# Mutating a minibinder against a citrate lyase subunit beta-like protein

The target is a citrate lyase subunit beta-like protein from Burkholderiales, possibly just one domain of it. Its site combines loops, strands and helices, with hydrophobic, acidic and basic side chains.

Target sequence: MTTTAIARSYLFVPANRPERFAKAHASGADRVILDLEDAVSEGDKDRARQLLADYLAAGGTGLVRINATQTRWFEDDVRACLKPGVQGVVLPKAESAAQIAEVVRHLPPEVKVLPLIETAAGMTNVAEIAAAPGVERLIFGTVDFRTELGIEGDDQELLFFRSMLVLASRAAGIAAPVDGVTVSISDVDELRAASTRGRRLGFGAKLCIHPAQVAEVNTAYRPTEAQLAWAQRVIDGAKSSSGAFQLDGEMVDAPVIARAADLLRQAGRATS

Starting binder, a helical design of 77 residues: SIEEIVEEFLEIIENTEEGEIEEELKEKFPDYFGLALLLIVAAYYWWKDNEDFDDEDREKAIEDIENYLEELYEKKQ

Modelled complex:
Amino acid sequence: MTTTAIARSYLFVPANRPERFAKAHASGADRVILDLEDAVSEGDKDRARQLLADYLAAGGTGLVRINATQTRWFEDDVRACLKPGVQGVVLPKAESAAQIAEVVRHLPPEVKVLPLIETAAGMTNVAEIAAAPGVERLIFGTVDFRTELGIEGDDQELLFFRSMLVLASRAAGIAAPVDGVTVSISDVDELRAASTRGRRLGFGAKLCIHPAQVAEVNTAYRPTEAQLAWAQRVIDGAKSSSGAFQLDGEMVDAPVIARAADLLRQAGRATS
Amino acid sequence: SIEEIVEEFLEIIENTEEGEIEEELKEKFPDYFGLALLLIVAAYYWWKDNEDFDDEDREKAIEDIENYLEELYEKKQ
Repeated sequence: MTTTAIARSYLFVPANRPERFAKAHASGADRVILDLEDAVSEGDKDRARQLLADYLAAGGTGLVRINATQTRWFEDDVRACLKPGVQGVVLPKAESAAQIAEVVRHLPPEVKVLPLIETAAGMTNVAEIAAAPGVERLIFGTVDFRTELGIEGDDQELLFFRSMLVLASRAAGIAAPVDGVTVSISDVDELRAASTRGRRLGFGAKLCIHPAQVAEVNTAYRPTEAQLAWAQRVIDGAKSSSGAFQLDGEMVDAPVIARAADLLRQAGRATS
Repeated sequence: SIEEIVEEFLEIIENTEEGEIEEELKEKFPDYFGLALLLIVAAYYWWKDNEDFDDEDREKAIEDIENYLEELYEKKQ
């Protein structure tokens, strides 16, 4: 598993405002998404790309959200992602494995793609997208998804689609998906509820639109101390046993050991 | 007019409770609504909530709002 697989928070920052990049990284976000797409006006996209390139040349890091494959900015955006420091590429409006392949063929093998699922077509094709070579993690673009489908609510109304993302991710063997944004910046209770919902559904992370949201998201996606203690006991037991064994009256086998290892990895703990 | 649209937009984001901003923007600016608009709103709030941001940062955030809305306005005409 990669460091990206344990990332809990993904903070958007418009790439045309590099003065914000240091503060974004200082927010505690596990990943920063330097955005060339929706947050940057069309007339400013070329300048934003140059500012991003300058930042990367100076040793900067981050994920980059490029413009979609069908746009005139796509080729130049992807080429800007060839610089060191790019941790991955977020592809908006991802709708097919072919689009993933098009992005991947421009990138070094170590730079993975995070498809943003935000259209009916993308959701319909989510299994093939998740399985496409080079995909690290799916991101749910709930706001634009709801708009396209005419869905007014962000809770039970999206349950089916959230479950589809979790299923597709698990079936493809990639990291648990990233849940969509919460619009409220200062309402910690609303953010906590949305984050807890996503975690309980099997999501591993959440998009943030403002630094103030980062700490609560990180907390909500952190394994509890009880879970970490249990996971450590499972790993310790596996070292002293060959095959299945019992812990607290429950059978511990390969799937349980794998889950325990995942929990410890999420907390940044060794699984020696 | 674009100036009136920008002025109304800023009034909404400054005076509407954060939990209601999405619904207010959907109602008032349905043709412009989406993640892009919300990211621009969040960027505006960034200067408002950060001690290190000054008047120049605020002016840049407003400029981003104006440019974005102007582009959408022209597309909808």

Every structure and outcome here is computed, and none is confirmed by experiment.

## Trial 1

The binder takes lysine in place of Asp52 and arginine in place of Lys75, and its predicted affinity falls. Loop position 52 has no steady target contact either way. On helix 4, Arg75 keeps lysine's salt bridge to target Glu42 and adds packing, so the contacts don't explain the loss. The starting design stays.

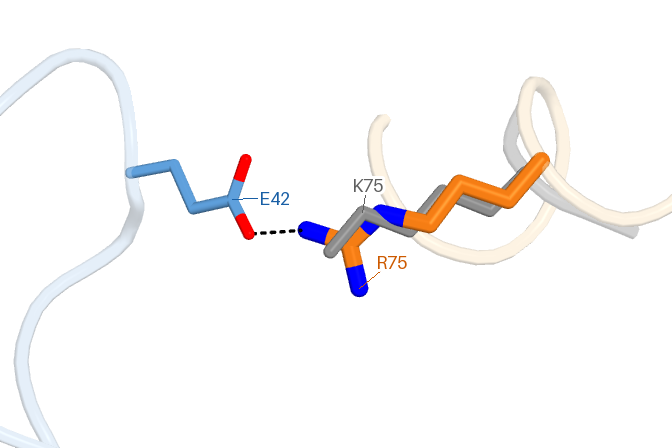
Arginine in place of Lys75 beside target Glu42, with the old side chain gray, the new one orange and target residues blue. Each close-up shows one of several predicted models, with close polar atoms joined by dashes; the text counts only contacts that most of the models share.

## Trial 2

The predicted outcome of arginine in place of Ala36 and asparagine in place of Glu71 is a large loss, with no reliable binding arrangement. The original Ala36, on helix 3, sits against target Asp38, where arginine may not fit. Glu71, on helix 4, hydrogen-bonds to the backbone of target Glu42 and Gly43, which the shorter asparagine may not reach. Both mutations are dropped.

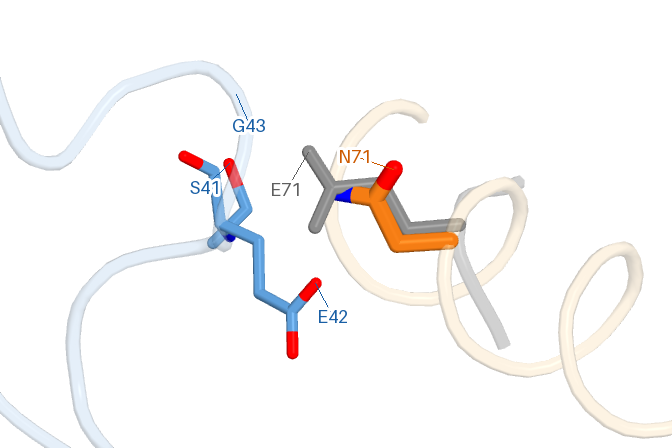
Asparagine in place of Glu71, with target Ser41, Glu42 and Gly43.

## Trial 3

With leucine in place of Glu22, glutamate in place of Leu35 and lysine in place of Asn67, the binder is predicted to bind better. Leu22, on helix 2, gives up a salt bridge to target Arg146 but still touches Val183. Glu35, on helix 3, loses leucine's contact with target Val181 and pairs with Arg65, despite the nearby acids Glu37, Asp38, Glu118 and Asp144. Lys67 turns a marginal helix 4 position into a salt bridge with target Asp44.

The new charge pairs may outweigh the repulsion, though neither is tested alone. All three mutations carry forward.

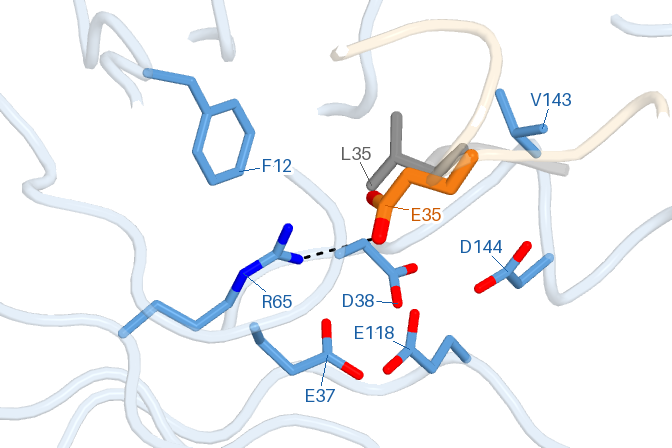
Glutamate in place of Leu35, with target Arg65, Val143 and the surrounding acidic residues.

## Trial 4

Serine in place of Glu18 and lysine in place of Glu23, compared with the best design so far, are predicted to reduce affinity sharply. The binder's loop residue Glu18 had rested on target Ser186, while Glu23 had no steady partner. The variant's placement is too uncertain to show what goes wrong, and it is discarded.

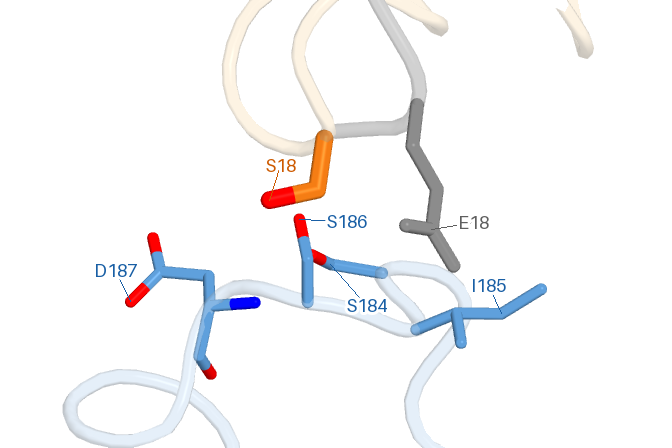
Serine in place of Glu18, overlaid on the earlier design's pose, near target Ser184 to Asp187.

## Trial 5

Introduce histidine in place of Ala43 and lysine in place of Tyr45, and you get essentially no shift in predicted binding. On helix 3, His43 keeps alanine's contact with target Pro14, reaches Val13 and hydrogen-bonds to Arg20. Lys45 lies against target Ile185, as tyrosine did. The extra contacts bring no net gain, and neither mutation is kept.

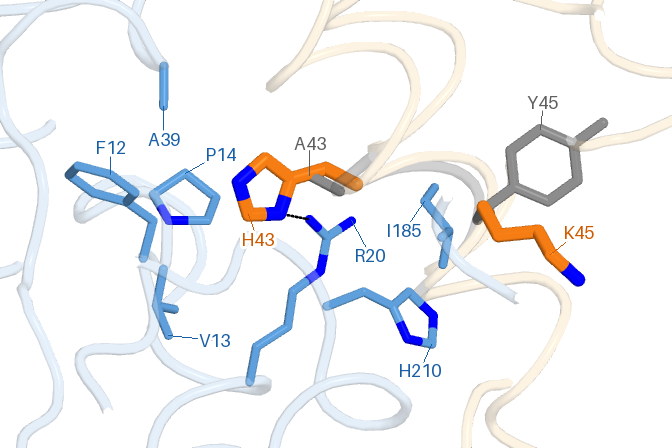
Histidine in place of Ala43 and lysine in place of Tyr45, with target residues including Val13, Pro14, Arg20 and Ile185.

## Trial 6

Serine in place of Glu18, lysine in place of Glu23 and leucine in place of Ile40 are predicted to weaken binding greatly. Ile40, on helix 3, had packed against target Ala39, but the variant finds no dependable position. The first two mutations already fared this badly together, so we learn little about leucine. None is kept.

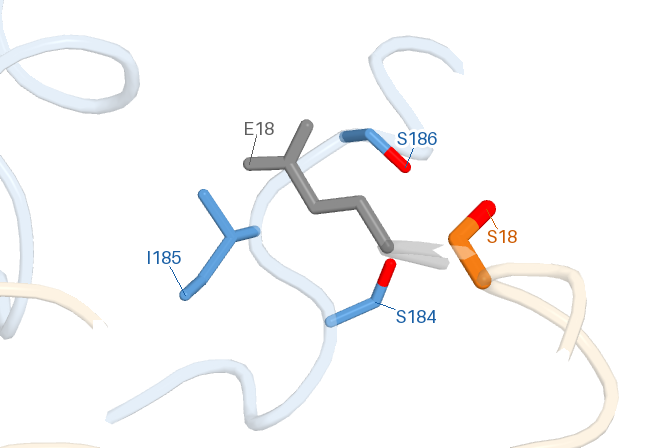
Serine in place of Glu18, overlaid on the earlier design's pose, near target Ser184, Ile185 and Ser186.

## Trial 7

The binder receives aspartate in place of Ala36, serine in place of Asp57 and phenylalanine in place of Glu71, and its predicted affinity plunges. No trustworthy complex emerges. Ser57 should relieve repulsion from target Glu19, but Asp36 would put an acid against target Asp38, and phenylalanine cannot make Glu71's hydrogen bonds. Either could be responsible, and all three are dropped.

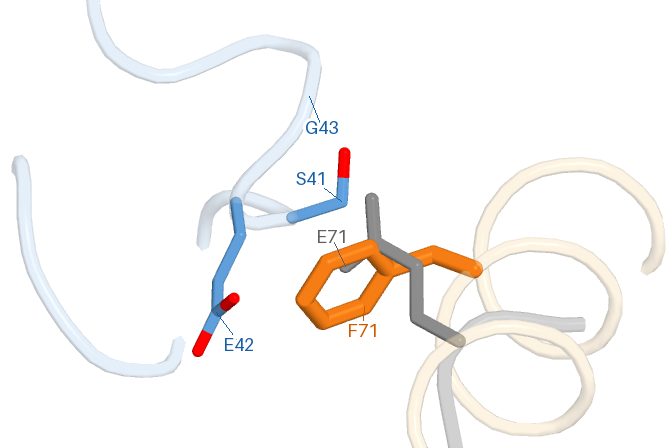
Phenylalanine in place of Glu71, with target Ser41, Glu42 and Gly43.

## Trial 8

The predicted outcome of serine in place of both Glu18 and Ala36 is no real change. Ser18 loses the contact with target Ser186, while Ser36 adds hydrogen bonds to target Asp38, including its backbone. These effects may cancel. Since Ser18 is tolerated here, suspicion for trials 4 and 6 shifts toward the binder's Lys23. Neither serine is kept.

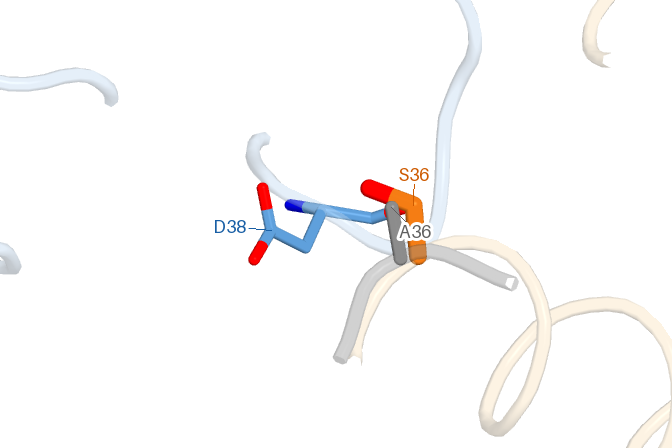
Serine in place of Ala36, beside target Asp38.

## Trial 9

With valine in place of Leu38 and aspartate in place of Asn50, the binder is expected to bind far better. Val38, on helix 3, retains leucine's contacts with target Val183 and Ile209. Loop residue Asn50 had hydrogen-bonded to target Lys23, whereas Asp50 forms salt bridges with both Lys23 and Arg20. An acid between two bases is the likelier explanation, though valine may contribute. Both carry forward.

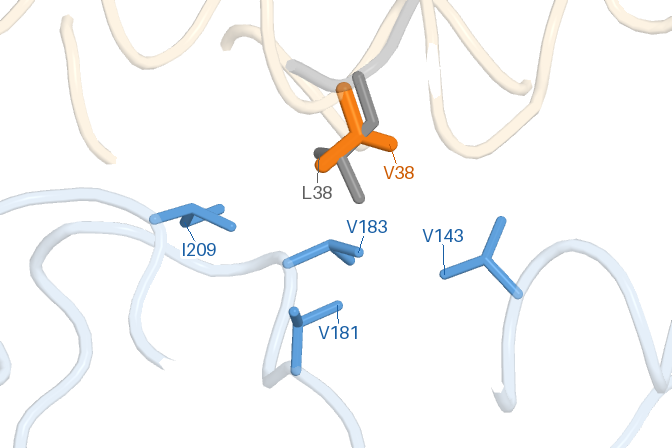
Valine in place of Leu38, with target Val143, Val181, Val183 and Ile209.

## Trial 10

Asparagine in place of Glu18 and leucine in place of Glu23, compared with the best design so far, are predicted to reduce affinity. Glu18 had packed against target Ile185, but Asn18 only grazes Ser186, and position 23 stays peripheral. The binder's Leu22 also leaves target Ile185, so poorer coverage of that hydrophobic residue may be the cost. The pair is dropped.

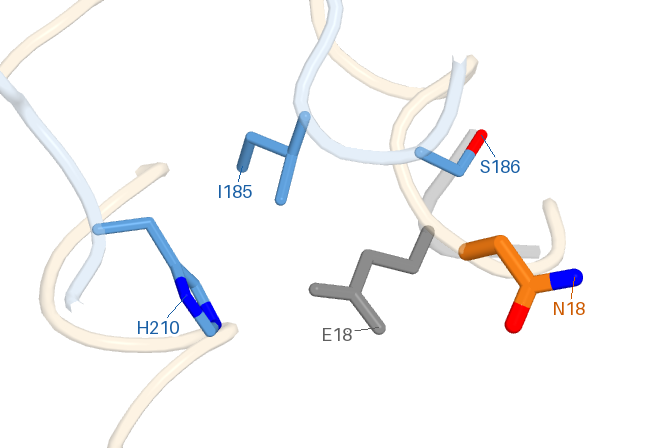
Asparagine in place of Glu18, with target Ile185, Ser186 and His210.

## Trial 11

Introduce lysine in place of Tyr45 and arginine in place of Lys75, and predicted binding declines. Lys45 makes closer contact with target Ile185, and Arg75 preserves the bridge to target Glu42. Elsewhere, packing against target Ile209 and Pro14 is lost. Arg75 also featured in trial 1's decline, which is suggestive but not conclusive. Neither is kept.

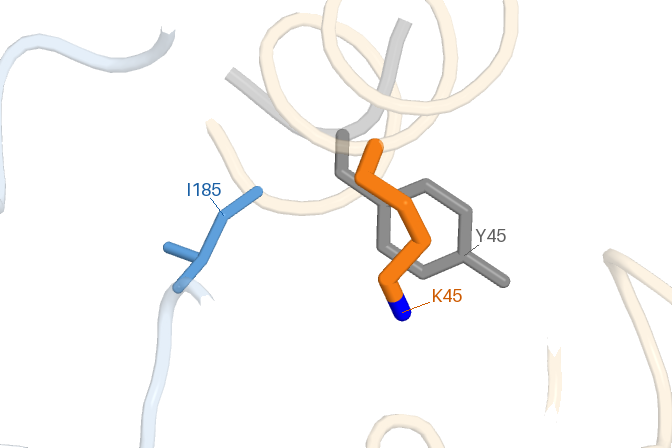
Lysine in place of Tyr45, beside target Ile185.

## Trial 12

Phenylalanine in place of Ile21 and glutamine in place of Asp50 are predicted to weaken binding severely, leaving the binder's placement unresolved. Neutral glutamine cannot keep the salt bridges to target Arg20 and Lys23. Yet neutral asparagine was workable there earlier, so added bulk at binder position 21, which only brushed target Ile185, may matter too. Both are discarded.

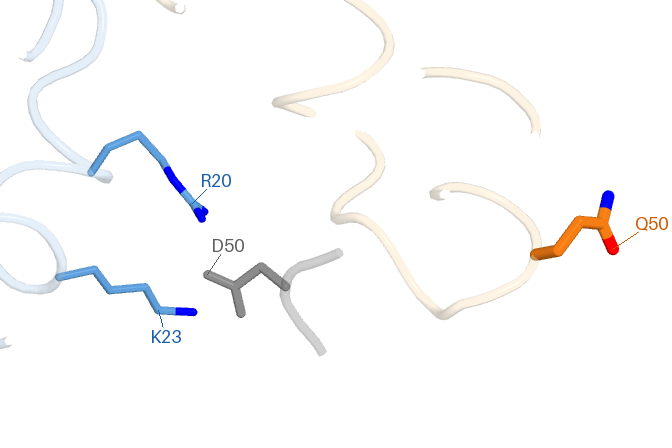
Glutamine in place of Asp50, overlaid on the earlier design's pose, with target Arg20 and Lys23.

## Trial 13

The binder takes asparagine in place of Gly19 and glycine in place of Ala42, and its predicted affinity rises. Loop residue Gly19 scarcely met the target. Asn19 hydrogen-bonds to target Ser184 and Ser186 and to the backbone from Ile185 to Asp187, a good use of an amide that both donates and accepts. Gly42 loosens helix 3's contact with target Ile209, so asparagine seems the likelier source of the gain. Both carry forward.

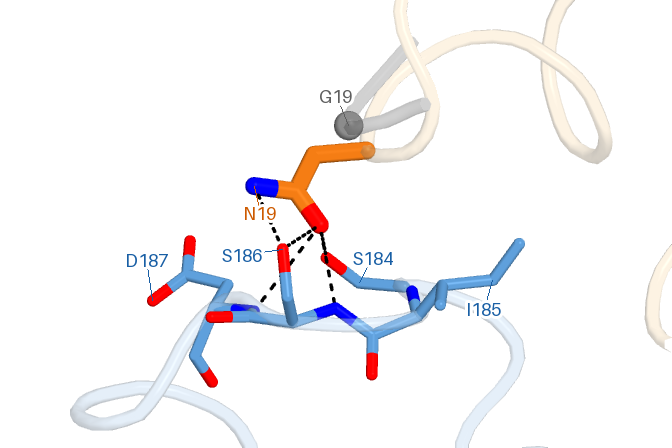
Asparagine in place of Gly19, with target Ser184 to Asp187.

## Trial 14

The predicted outcome of serine in place of Ala36 and glycine in place of Glu51 is a large loss. Ser36 again hydrogen-bonds to target Asp38, and loop position 51 has no steady partner before or after. Binder Asn19 loses its bond to target Ile185, but the contacts hardly explain so big a drop. Glycine may loosen the loop beside the binder's Asp50. Both are dropped.

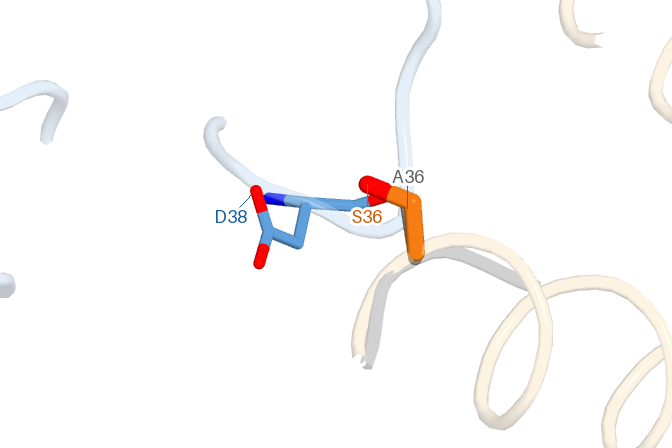
Serine in place of Ala36, next to target Asp38.

## Trial 15

With leucine in place of Ile40, glutamate in place of Asp57 and valine in place of Arg58, the binder is expected to bind far worse. On helix 4, Glu57 trades repulsion from target Glu19 for a salt bridge with Arg20, and position 58 remains out of contact. However, Leu40 loses isoleucine's packing on target Ala39, and binder Asn19 loses several hydrogen bonds. These losses probably outweigh the new bridge, and nothing is kept.

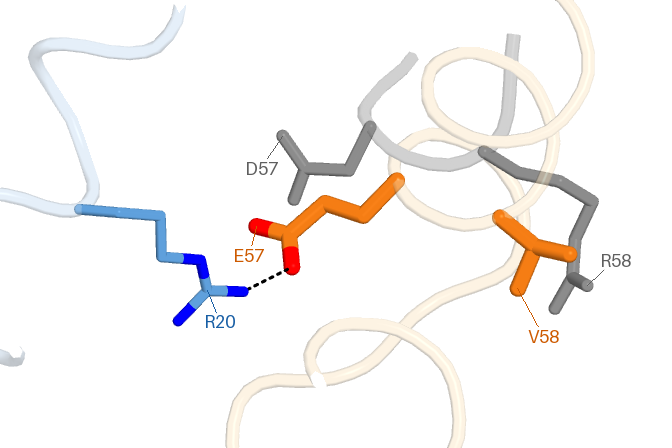
Glutamate in place of Asp57 and valine in place of Arg58, with target Arg20.

## Trial 16

Asparagine in place of Trp46 and serine in place of Phe53, compared with the best design so far, are predicted to reduce affinity greatly. Trp46, on helix 3, spans target Leu11, Val13, Lys23, Ala24, His210 and Pro211, while asparagine reaches only Pro211. Loop residue Ser53 gains a hydrogen bond to target Arg20, probably poor compensation for the missing ring. Both are discarded.

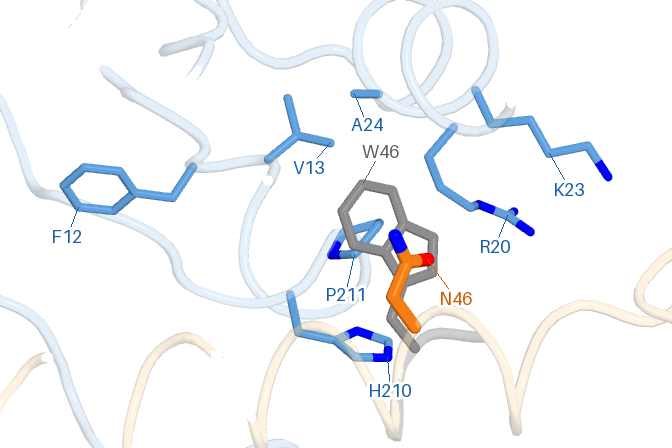
Asparagine in place of Trp46, with target residues including Val13, Lys23, Ala24, His210 and Pro211.

## What this target wants

The best design overall comes from trial 13 and retains the mutations of trials 3 and 9. It is predicted to bind far better than the start, with a confidently modelled interface.

Final binder: SIEEIVEEFLEIIENTEENEILEELKEKFPDYFGEALVLIVGAYYWWKDDEDFDDEDREKAIEDIEKYLEELYEKKQ

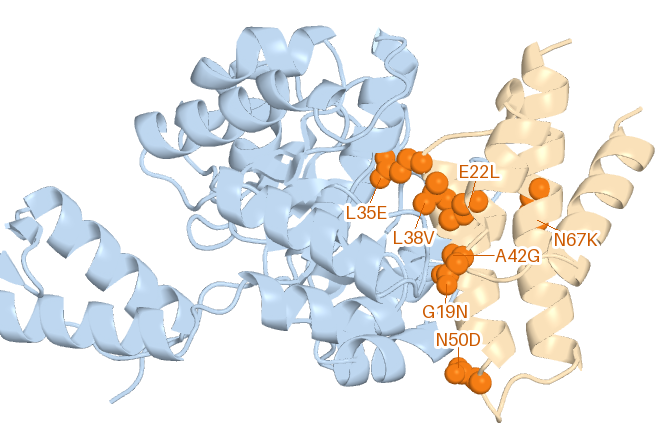
The final complex, with the target pale blue, the binder pale orange and side chains that differ from the start as orange spheres.

Since mutations always came in groups, each preference is an inference. The predictions favor a hydrophobic helix 3: a large aromatic at binder position 46, Val38 against target Val143, Val183 and Ile209, Leu39 against target Phe12, and Ile40 against target Ala39.

Around that core, they favor matched polar groups. The binder's Asn19 engages target Ser184 to Asp187, its Asp50 pairs with Arg20 and Lys23, and its Glu35 pairs with Arg65. On helix 4, Asp64 meets target Arg17, Glu71 binds the backbone of target Glu42 and Gly43, and Lys75 pairs with target Glu42.

The predictions argue for keeping binder position 36 small and uncharged, and against shrinking Trp46 or replacing Glu71. Lysine at 23, leucine at 40, glycine at 51 and arginine at 75 appear only in designs predicted to bind worse. An added hydrogen bond or salt bridge is not enough by itself, so check which existing contacts it costs.